Tuning a nanobody against a rubrerythrin diiron-binding domain-containing protein

The target sequence, which may be one domain of the protein, is: MTVNESKFIIQKLIKYSMEELEMAEHYQKMMAHMEDSSAFSKFKEFANQELAHHEYDFSMAMSMAQKLKDENEIADVDEFINGIYKQNQTHWKEKIVWKIANAKPKTSR

The starting nanobody (VHH) sequence is: EVQLVESGGGLVQAGESLRLSCAASGSLSTLVLMGWYRQPPGKQREGVAAIGRGGLTLYAESVKGRFAISKANAKNTVYLQMNSLRPEDTAVYYCKVELIGAEYWGQGTQVTVSS

Structure prediction before any mutation:
């Protein structure tokens, strides 16, 4: 795989990981409106599925970028990845994951 | 099925440290995160810290800078290093394992911080 092919694949993986994180947030927001415990659980499952896809795609991109750094094709992994999309994504991801993990159904009945 | 082995806890004085551990075994292919929740006396259970499959660390605001969560390489074991303990940290601490579509809880371990 050429350096340019690797960079292209990394860019696609980061794009996909970003879309997956946004979808996880979408399902997390739907969880907040669920009074039915079965519906709440299903949306939480969907959110966690998107998080799993995100982690795989992001982890693969990071691994491929680390190889480019080891081969001196890029200077820094974090700078390269953050150059593909907005910095501070880690803070946004922390909030989404924490909200999904700590969510409770509306079961005040 | 997932099985959890918790250890650590005990009675300490304010300002001291404790380290909790939680080892998960079983069907973990869909692991999302592992973490610690606590239930203070007379209060609802609350999230303390968690670590995601990819290594993302998460903390409640009340413990940031004092507690550190980590995981062992090649194992599904997490550690909670609790430094600068305060009486308000007194609680039963529970390990939680979150999978896609399931969650599992430890039996809990008491942490008591005397003034």
């Amino acid at each position: 795989m050429t350096v340019n092919e690797s960079k292209f694949i990394i860019q696609k993986l980061i794009k996909y990981s970003m879309e997956e994180l946004e979808m996880a947030e979408h399902y997390q927001k739907m969880m907040a409106h669920m009074e039915d415990s079965s519906a709440f659980s299903k949306f939480k499952e969907f959110a966690n599925q998107e998080l799993a896809h995100h982690e795989y795609d992001f982890s693969m991109a990071m691994s491929m970028a680390q190889k480019l750094k080891d081969e001196n094709e890029i200077a820094d992994v974090d700078e390269f990845i953050n150059g593909i999309y907005k910095q501070n994504q880690t803070h946004w991801k922390e909030k989404i994951v924490w909200k999904i993990a700590n969510a409770k159904p509306k079961t005040s009945r | 099925e997932v099985q959890l082995v918790e250890s650590g806890g005990g009675l300490v004085q304010a300002g001291e440290s404790l380290r909790l551990s939680c080892a998960a075994s079983g069907s973990l292919s869909t692991l999302v995160l592992m973490g610690w929740y606590r239930q203070p006396p007379g209060k609802q259970r609350e999230g303390v810290a968690a670590i995601g499959r990819g290594g993302l660390t998460l903390y409640a605001e009340s413990v940031k800078g004092r507690f550190a969560i980590s995981k062992a390489n090649a194992k599904n074991t997490v550690y909670l290093q609790m430094n600068s303990l305060r009486p308000e940290d007194t609680a039963v601490y529970y390990c939680k394992v979150e999978l896609i579509g399931a969650e599992y809880w430890g039996q809990g371990t008491q942490v008591t911080v005397s003034s």

The site is helical, and the starting binder touches two stretches of it. Binder CDR3 residues E98, I100 and E103, with V32 of CDR1, face target K44, N48 and Q49. Binder A50, L56 and L58 of CDR2 lie against target K93, E94, V97 and W98, while binder L33, Y37 and K96 reach target A101 and N102. Numbering is sequential along each chain rather than by an antibody scheme, and every replacement is in the binder. All structures and outcomes here are a prediction model's reading of the interface, with nothing measured at the bench.

1. The variant with Y59F in CDR2 and I100L in CDR3 ranks worse than the starting design. Binder position 59 only grazes target W98, with or without its hydroxyl. I100 had rested on target N48 and Q49, but L100 lies against E55 in a shifted pose. Binder V32 and L33 move onto target E94, and Y37 loses its hydrogen bonds to target A101 and N102. The branching of isoleucine may matter here, though the pair cannot be separated.

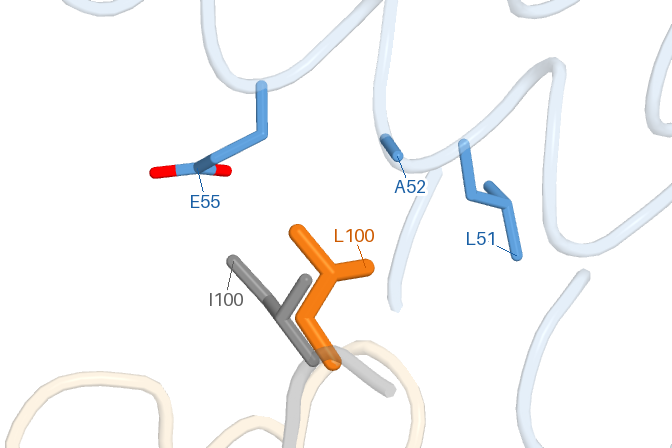
I100L near target L51, A52 and E55, with the old binder laid onto the new pose, the old side chain gray, the new one orange and target residues blue. Only one of the repeated predictions is pictured each time, with dashes for its possible hydrogen bonds; the text goes by what most predictions agree on, which may be fewer bonds.

2. With L56H and T57W, both in CDR2, the predicted effect is negative. Histidine lies on target K93 and E94 just as leucine did, and tryptophan, like threonine, hardly reaches E94. The added rings find no new partners, and the contacts do not explain the drop.

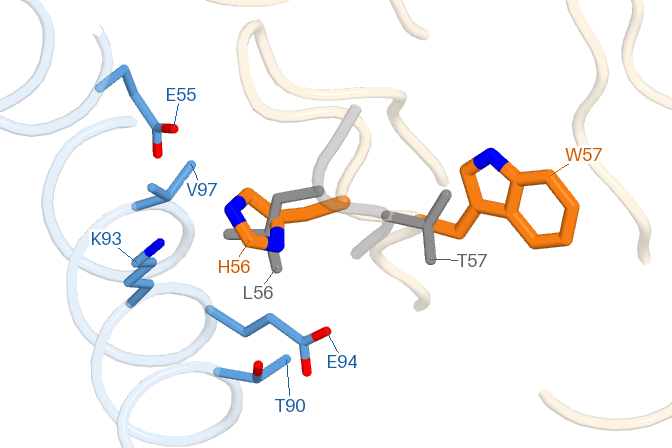
L56H and T57W with target E55, T90, K93, E94 and V97.

3. Combining L33F in CDR1 with L58K in CDR2 scores far below the starting design. The model can no longer place the binder reliably. L33 had touched target A101, and L58 had covered target E94, V97 and W98. A charged amine is plausibly a poor match for that largely nonpolar patch, but the phenylalanine could contribute too.

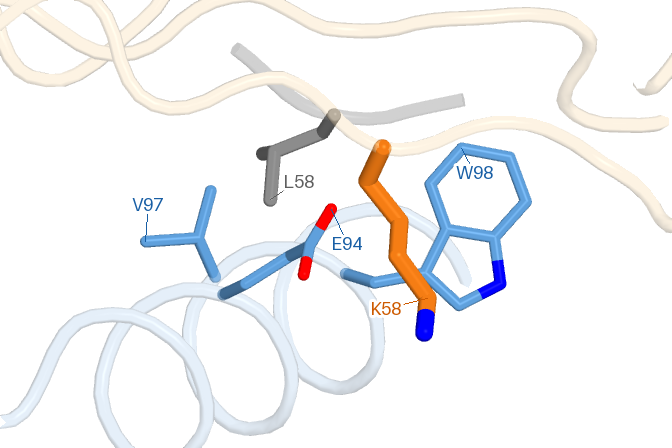
L58K with target E94, V97 and W98.

4. L33M together with I100L ranks far worse. No dependable pose emerges, so we know only what the old side chains did: L33 met target A101, and I100 met target N48 and Q49. Both replacements stay hydrophobic, which suggests that shape counts as well. I100L has now appeared in two poorer variants, though never alone.

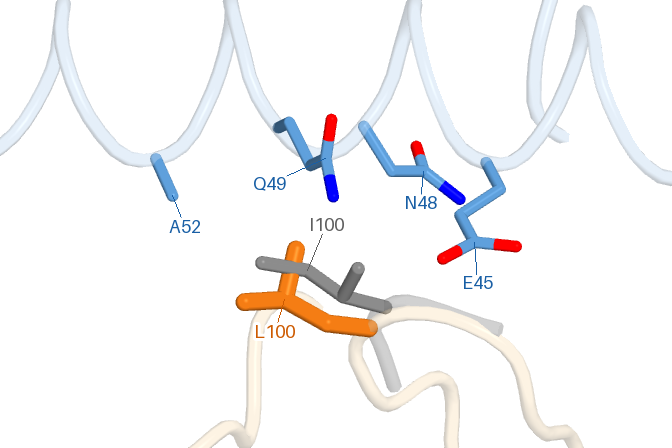
I100L with target E45, N48, Q49 and A52, the variant laid onto the earlier design's pose.

5. For V32T in CDR1 and L99T in CDR3, the predicted effect is strongly negative. The binder's placement is again uncertain. V32 had leaned on target N48, which L99 only brushed. Threonine puts a hydroxyl where valine has a methyl, so nonpolar cover beside N48 may be important, although L99T could instead unsettle its loop.

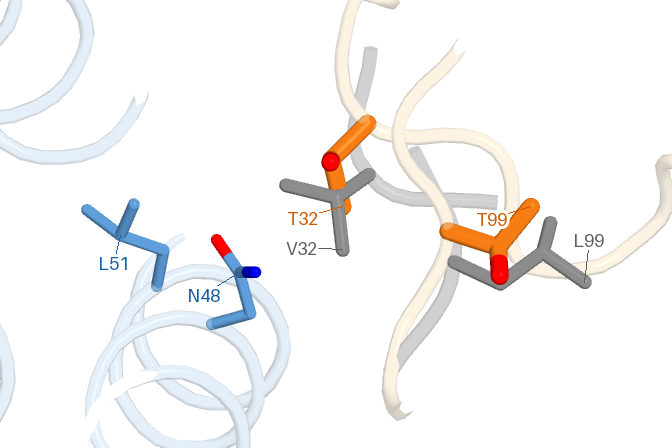
V32T and L99T with target N48 and L51.

6. The pairing of T57R in CDR2 and K96R in CDR3 scores below the starting design. R57 stays marginal to target E94. R96, like the lysine, hydrogen bonds to the backbone of target A101 and sits near the like charge of K44. Binder R53 gains target A52, but binder E103 loses its salt bridge to K44 and Y37 its bond to the A101 backbone. The larger cation at 96 may disturb these neighbors.

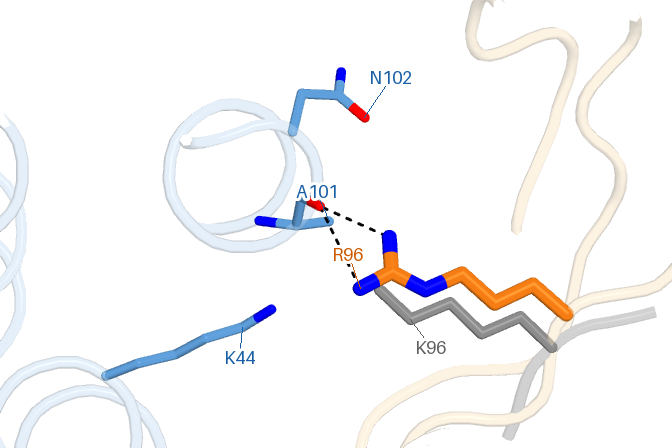
K96R with target K44, A101 and N102.

7. R53Y in CDR2 with G101A in CDR3 ranks better. The arginine had no stable partner, whereas the tyrosine settles on target L51, A52 and E55, a surface whose aliphatic carbons suit a flat ring. The new methyl of binder A101 rests on target E45, which glycine scarcely touched. Either gain could be responsible, and both replacements are carried forward.

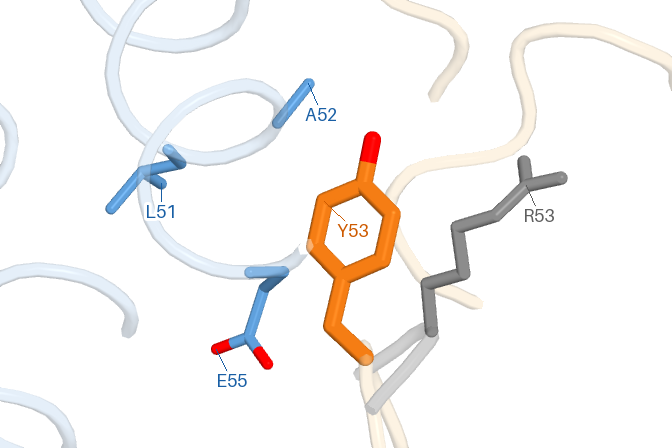
R53Y with target L51, A52 and E55.

8. Y53D and L99W give a variant that scores below the best design so far. The ring's contacts with target L51, A52 and E55 vanish, and D53 makes a backbone hydrogen bond to target E94 instead. W99 loses even leucine's faint touch on target N48. The pose shifts much as in variant 1, with binder V32 leaving N48 for E94 and V97. A short acid is probably ill suited to a place beside E55.

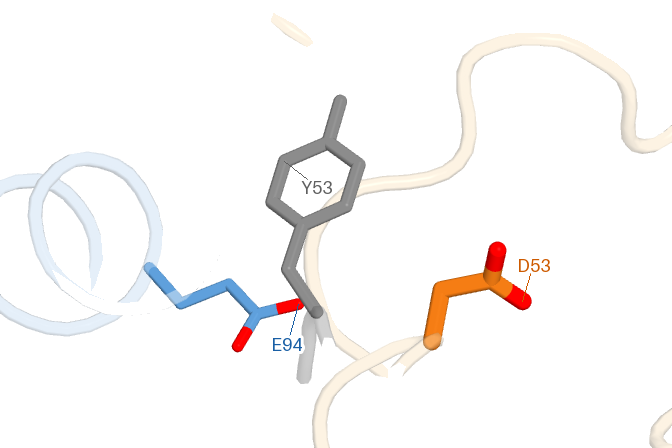
Y53D with target E94, the old binder laid onto the new pose.

9. The predicted effect of V32S with I100R is strongly negative. The complex has no reliable pose. Both old side chains lay against target N48, with I100 also on Q49, and both become polar. As in variant 5, this suggests a preference for nonpolar neighbors around these amides, without showing which position matters more.

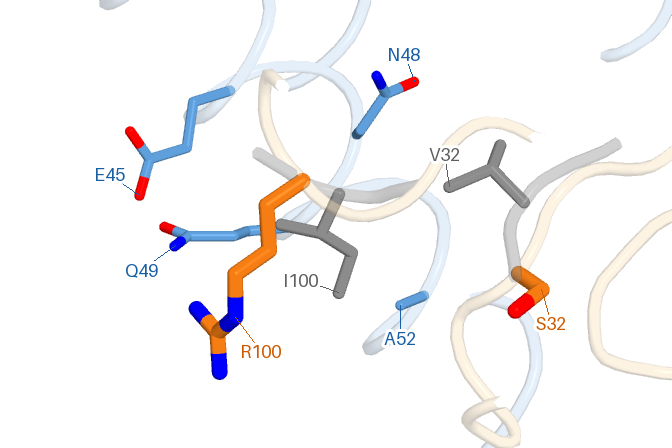
I100R and V32S with target E45, N48, Q49 and A52.

10. L56S with T57R scores above the best design so far. Leucine had lain across target K93, E94 and V97. Serine instead hydrogen bonds to target E55 and K93, its small hydroxyl linking the two stretches of the site. R57 only skims target T90 and E94, so serine seems the likelier cause, though it is not isolated. Binder Y37 trades its hydrogen bonds for packing on target W98 and A101, L33 gains V97, and L58 leaves W98. Both replacements are kept.

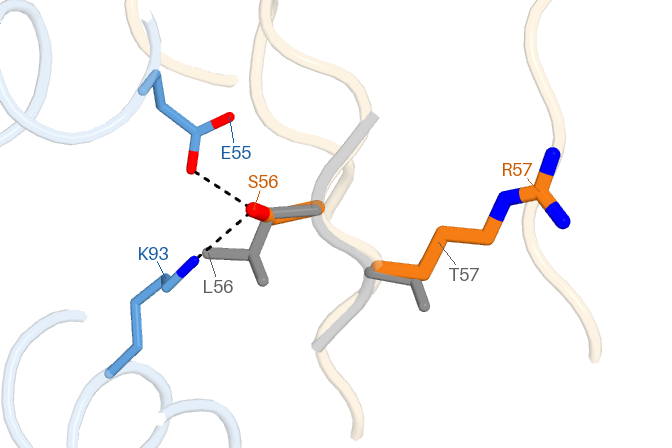
L56S and T57R with target E55 and K93, the old binder laid onto the new pose.

11. Introducing G55K and R57H in CDR2 has a negative predicted effect. Glycine had lightly touched target E55, but lysine, despite its opposite charge, ends up grazing target H91 and E94. H57 has no stable partner. The pose shifts, and binder G54 and S56 lose their hydrogen bonds to E55. Glycine may permit a turn that a residue with a side chain cannot easily adopt.

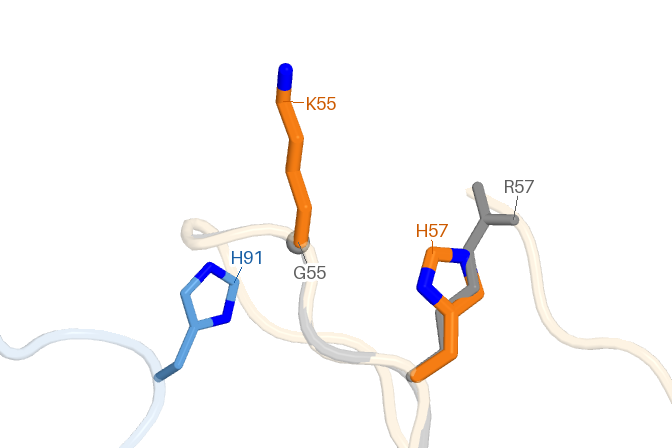
G55K and R57H with target H91, the old binder laid onto the new pose.

12. S56Y plus L58S ranks far worse than the best design so far. Binder Y56 keeps a hydrogen bond to target K93 and leans on it, but loses E55. S58 bonds to the backbone of target E94 and touches W98, giving up leucine's cover of K93, E94 and V97. Binder L99 also loses a backbone bond to target N48. The new contacts apparently do not repay these losses.

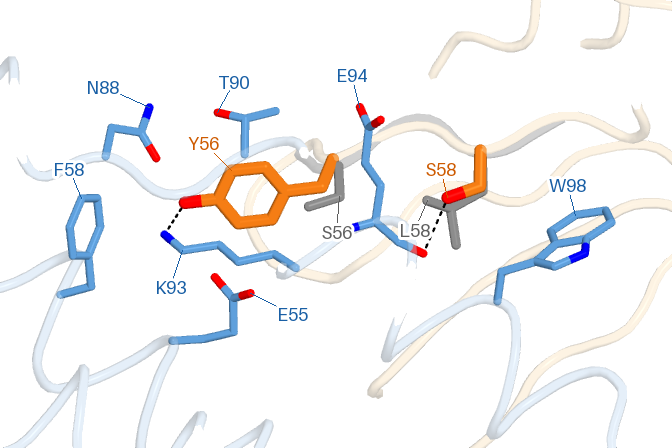
S56Y and L58S with target E55, K93, E94 and W98, the old binder laid onto the new pose.

13. With Y53K in CDR2 and E103M in CDR3, the design scores far below the best so far. Tyrosine, by now resting on target E55 and Y56, gives way to a lysine making a backbone bond to target E94. Methionine cannot form glutamate's salt bridge to target K44 and finds no other partner. The pose shifts, breaking the bonds from binder G54 and S56 to E55. Since acid and base at 53 both accompany a shift, the ring probably helps hold the orientation.

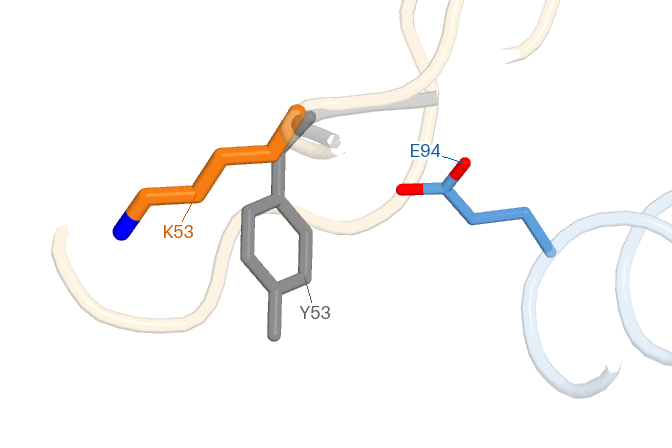
Y53K with target E94, the old binder laid onto the new pose.

14. S56N and L99V together rank far worse. Asparagine loses serine's bonds to target E55 and K93 and merely brushes E94, while V99 lacks leucine's backbone bond to target N48. The pose moves, and binder G54 also lets go of E55. Polarity alone seems insufficient at 56, although valine's branching could also distort CDR3.

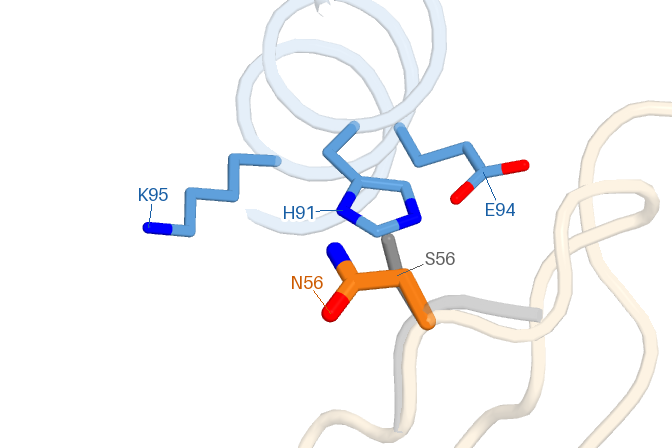
S56N with target H91, E94 and K95, the old binder laid onto the new pose.

15. For L33Y in CDR1 and G54Y in CDR2, the predicted effect is positive. Y33 rests on target V97 as leucine did. Y54 keeps glycine's backbone hydrogen bond to target E55 and adds a ring against target E55 and Y56, while binder S56 gains a backbone bond to E55. The visible gains favor G54Y as the explanation, without proving it. Both tyrosines are carried forward.

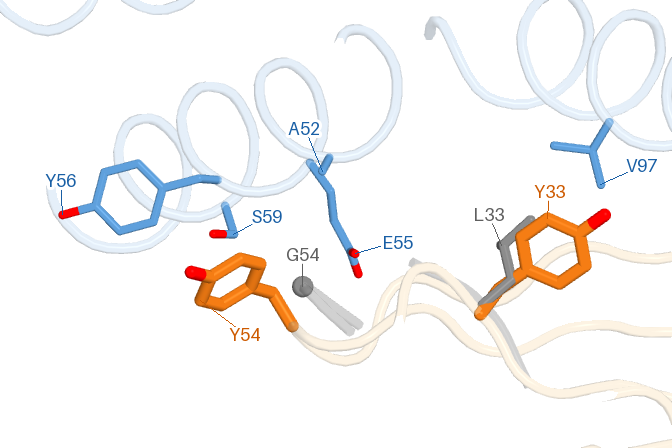
G54Y and L33Y with target A52, E55, Y56, S59 and V97.

16. E98Q with L99Q, both in CDR3, ranks about level with the best design so far. Q98 still lies on target N48 but loses the hydrogen bond to it and the salt bridge to K44. Q99 loses the backbone bond to N48. Binder V32 moves to target L51 and A52, and Y33 bonds to E55 as the backbones of Y54 and G55 release it. These exchanges may balance, suggesting that the charge at 98 is dispensable. Neither replacement is kept.

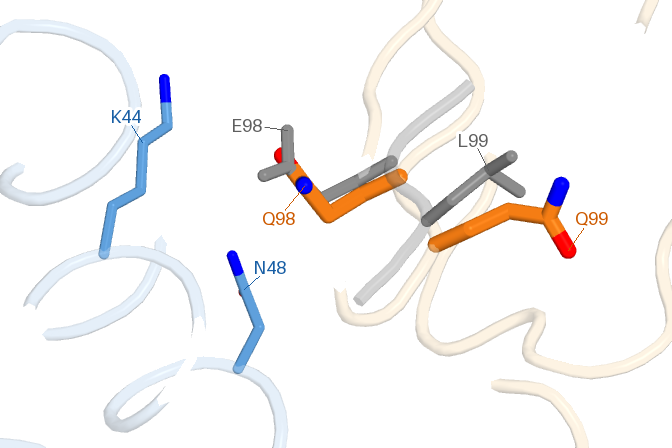
E98Q and L99Q with target K44 and N48.

17. A50Y and S56N, both in CDR2, score far below the best design so far. Alanine had fitted against target W98, whereas the much larger tyrosine lies on V97. N56 retains a hydrogen bond to target E55 but not K93, and the backbone bonds from binder Y54 and G55 to E55 disappear. Crowding at 50, the longer side chain at 56, or both may displace the loop.

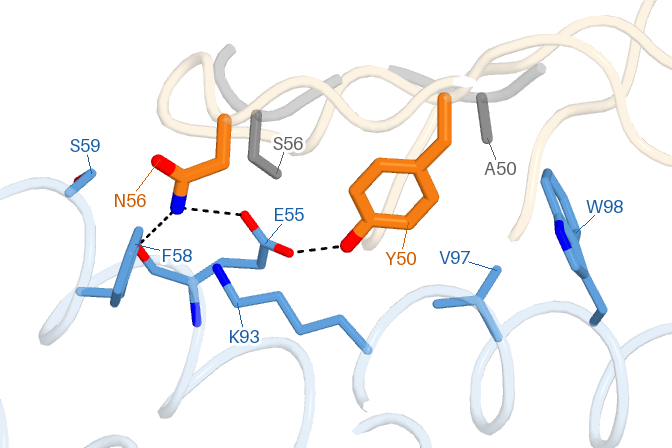
S56N and A50Y with target E55, K93, V97 and W98.

The best design overall is variant 15, which carries L33Y, R53Y, G54Y, L56S, T57R and G101A. It ranks far better than the start, and its predicted interface is confident.

Its sequence is: EVQLVESGGGLVQAGESLRLSCAASGSLSTLVYMGWYRQPPGKQREGVAAIGYYGSRLYAESVKGRFAISKANAKNTVYLQMNSLRPEDTAVYYCKVELIAAEYWGQGTQVTVSS

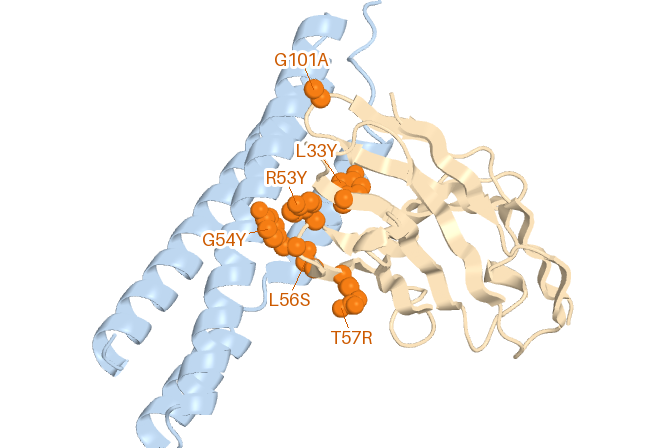
The whole final complex, with the target pale blue, the binder pale orange and side chains that differ from the start as orange spheres.

The predictions favor a CDR2 loop gathered around target E55, with backbone hydrogen bonds from binder positions 53 through 56. That loop does best with tyrosines at 53 and 54, glycine at 55, and a serine at 56 reaching both E55 and target K93. The nonpolar patch of target V97, W98 and A101 is best met by a small residue at binder 50, leucine at 58, and tyrosines at 33 and 37. Nearby, target E94 takes a backbone bond from binder Y59 and a salt bridge from K64.

On the other side, the predictions favor nonpolar binder V32, I100 and A101 against target E45, N48 and Q49, and an acid at 103 for target K44. The acid at binder 98 appears more negotiable. They disfavor charge at binder 53, polar residues at 32 and 58, bulk at 50, anything larger than serine at 56, and leucine or arginine at 100. Because replacements always came in pairs, each of these preferences remains an inference.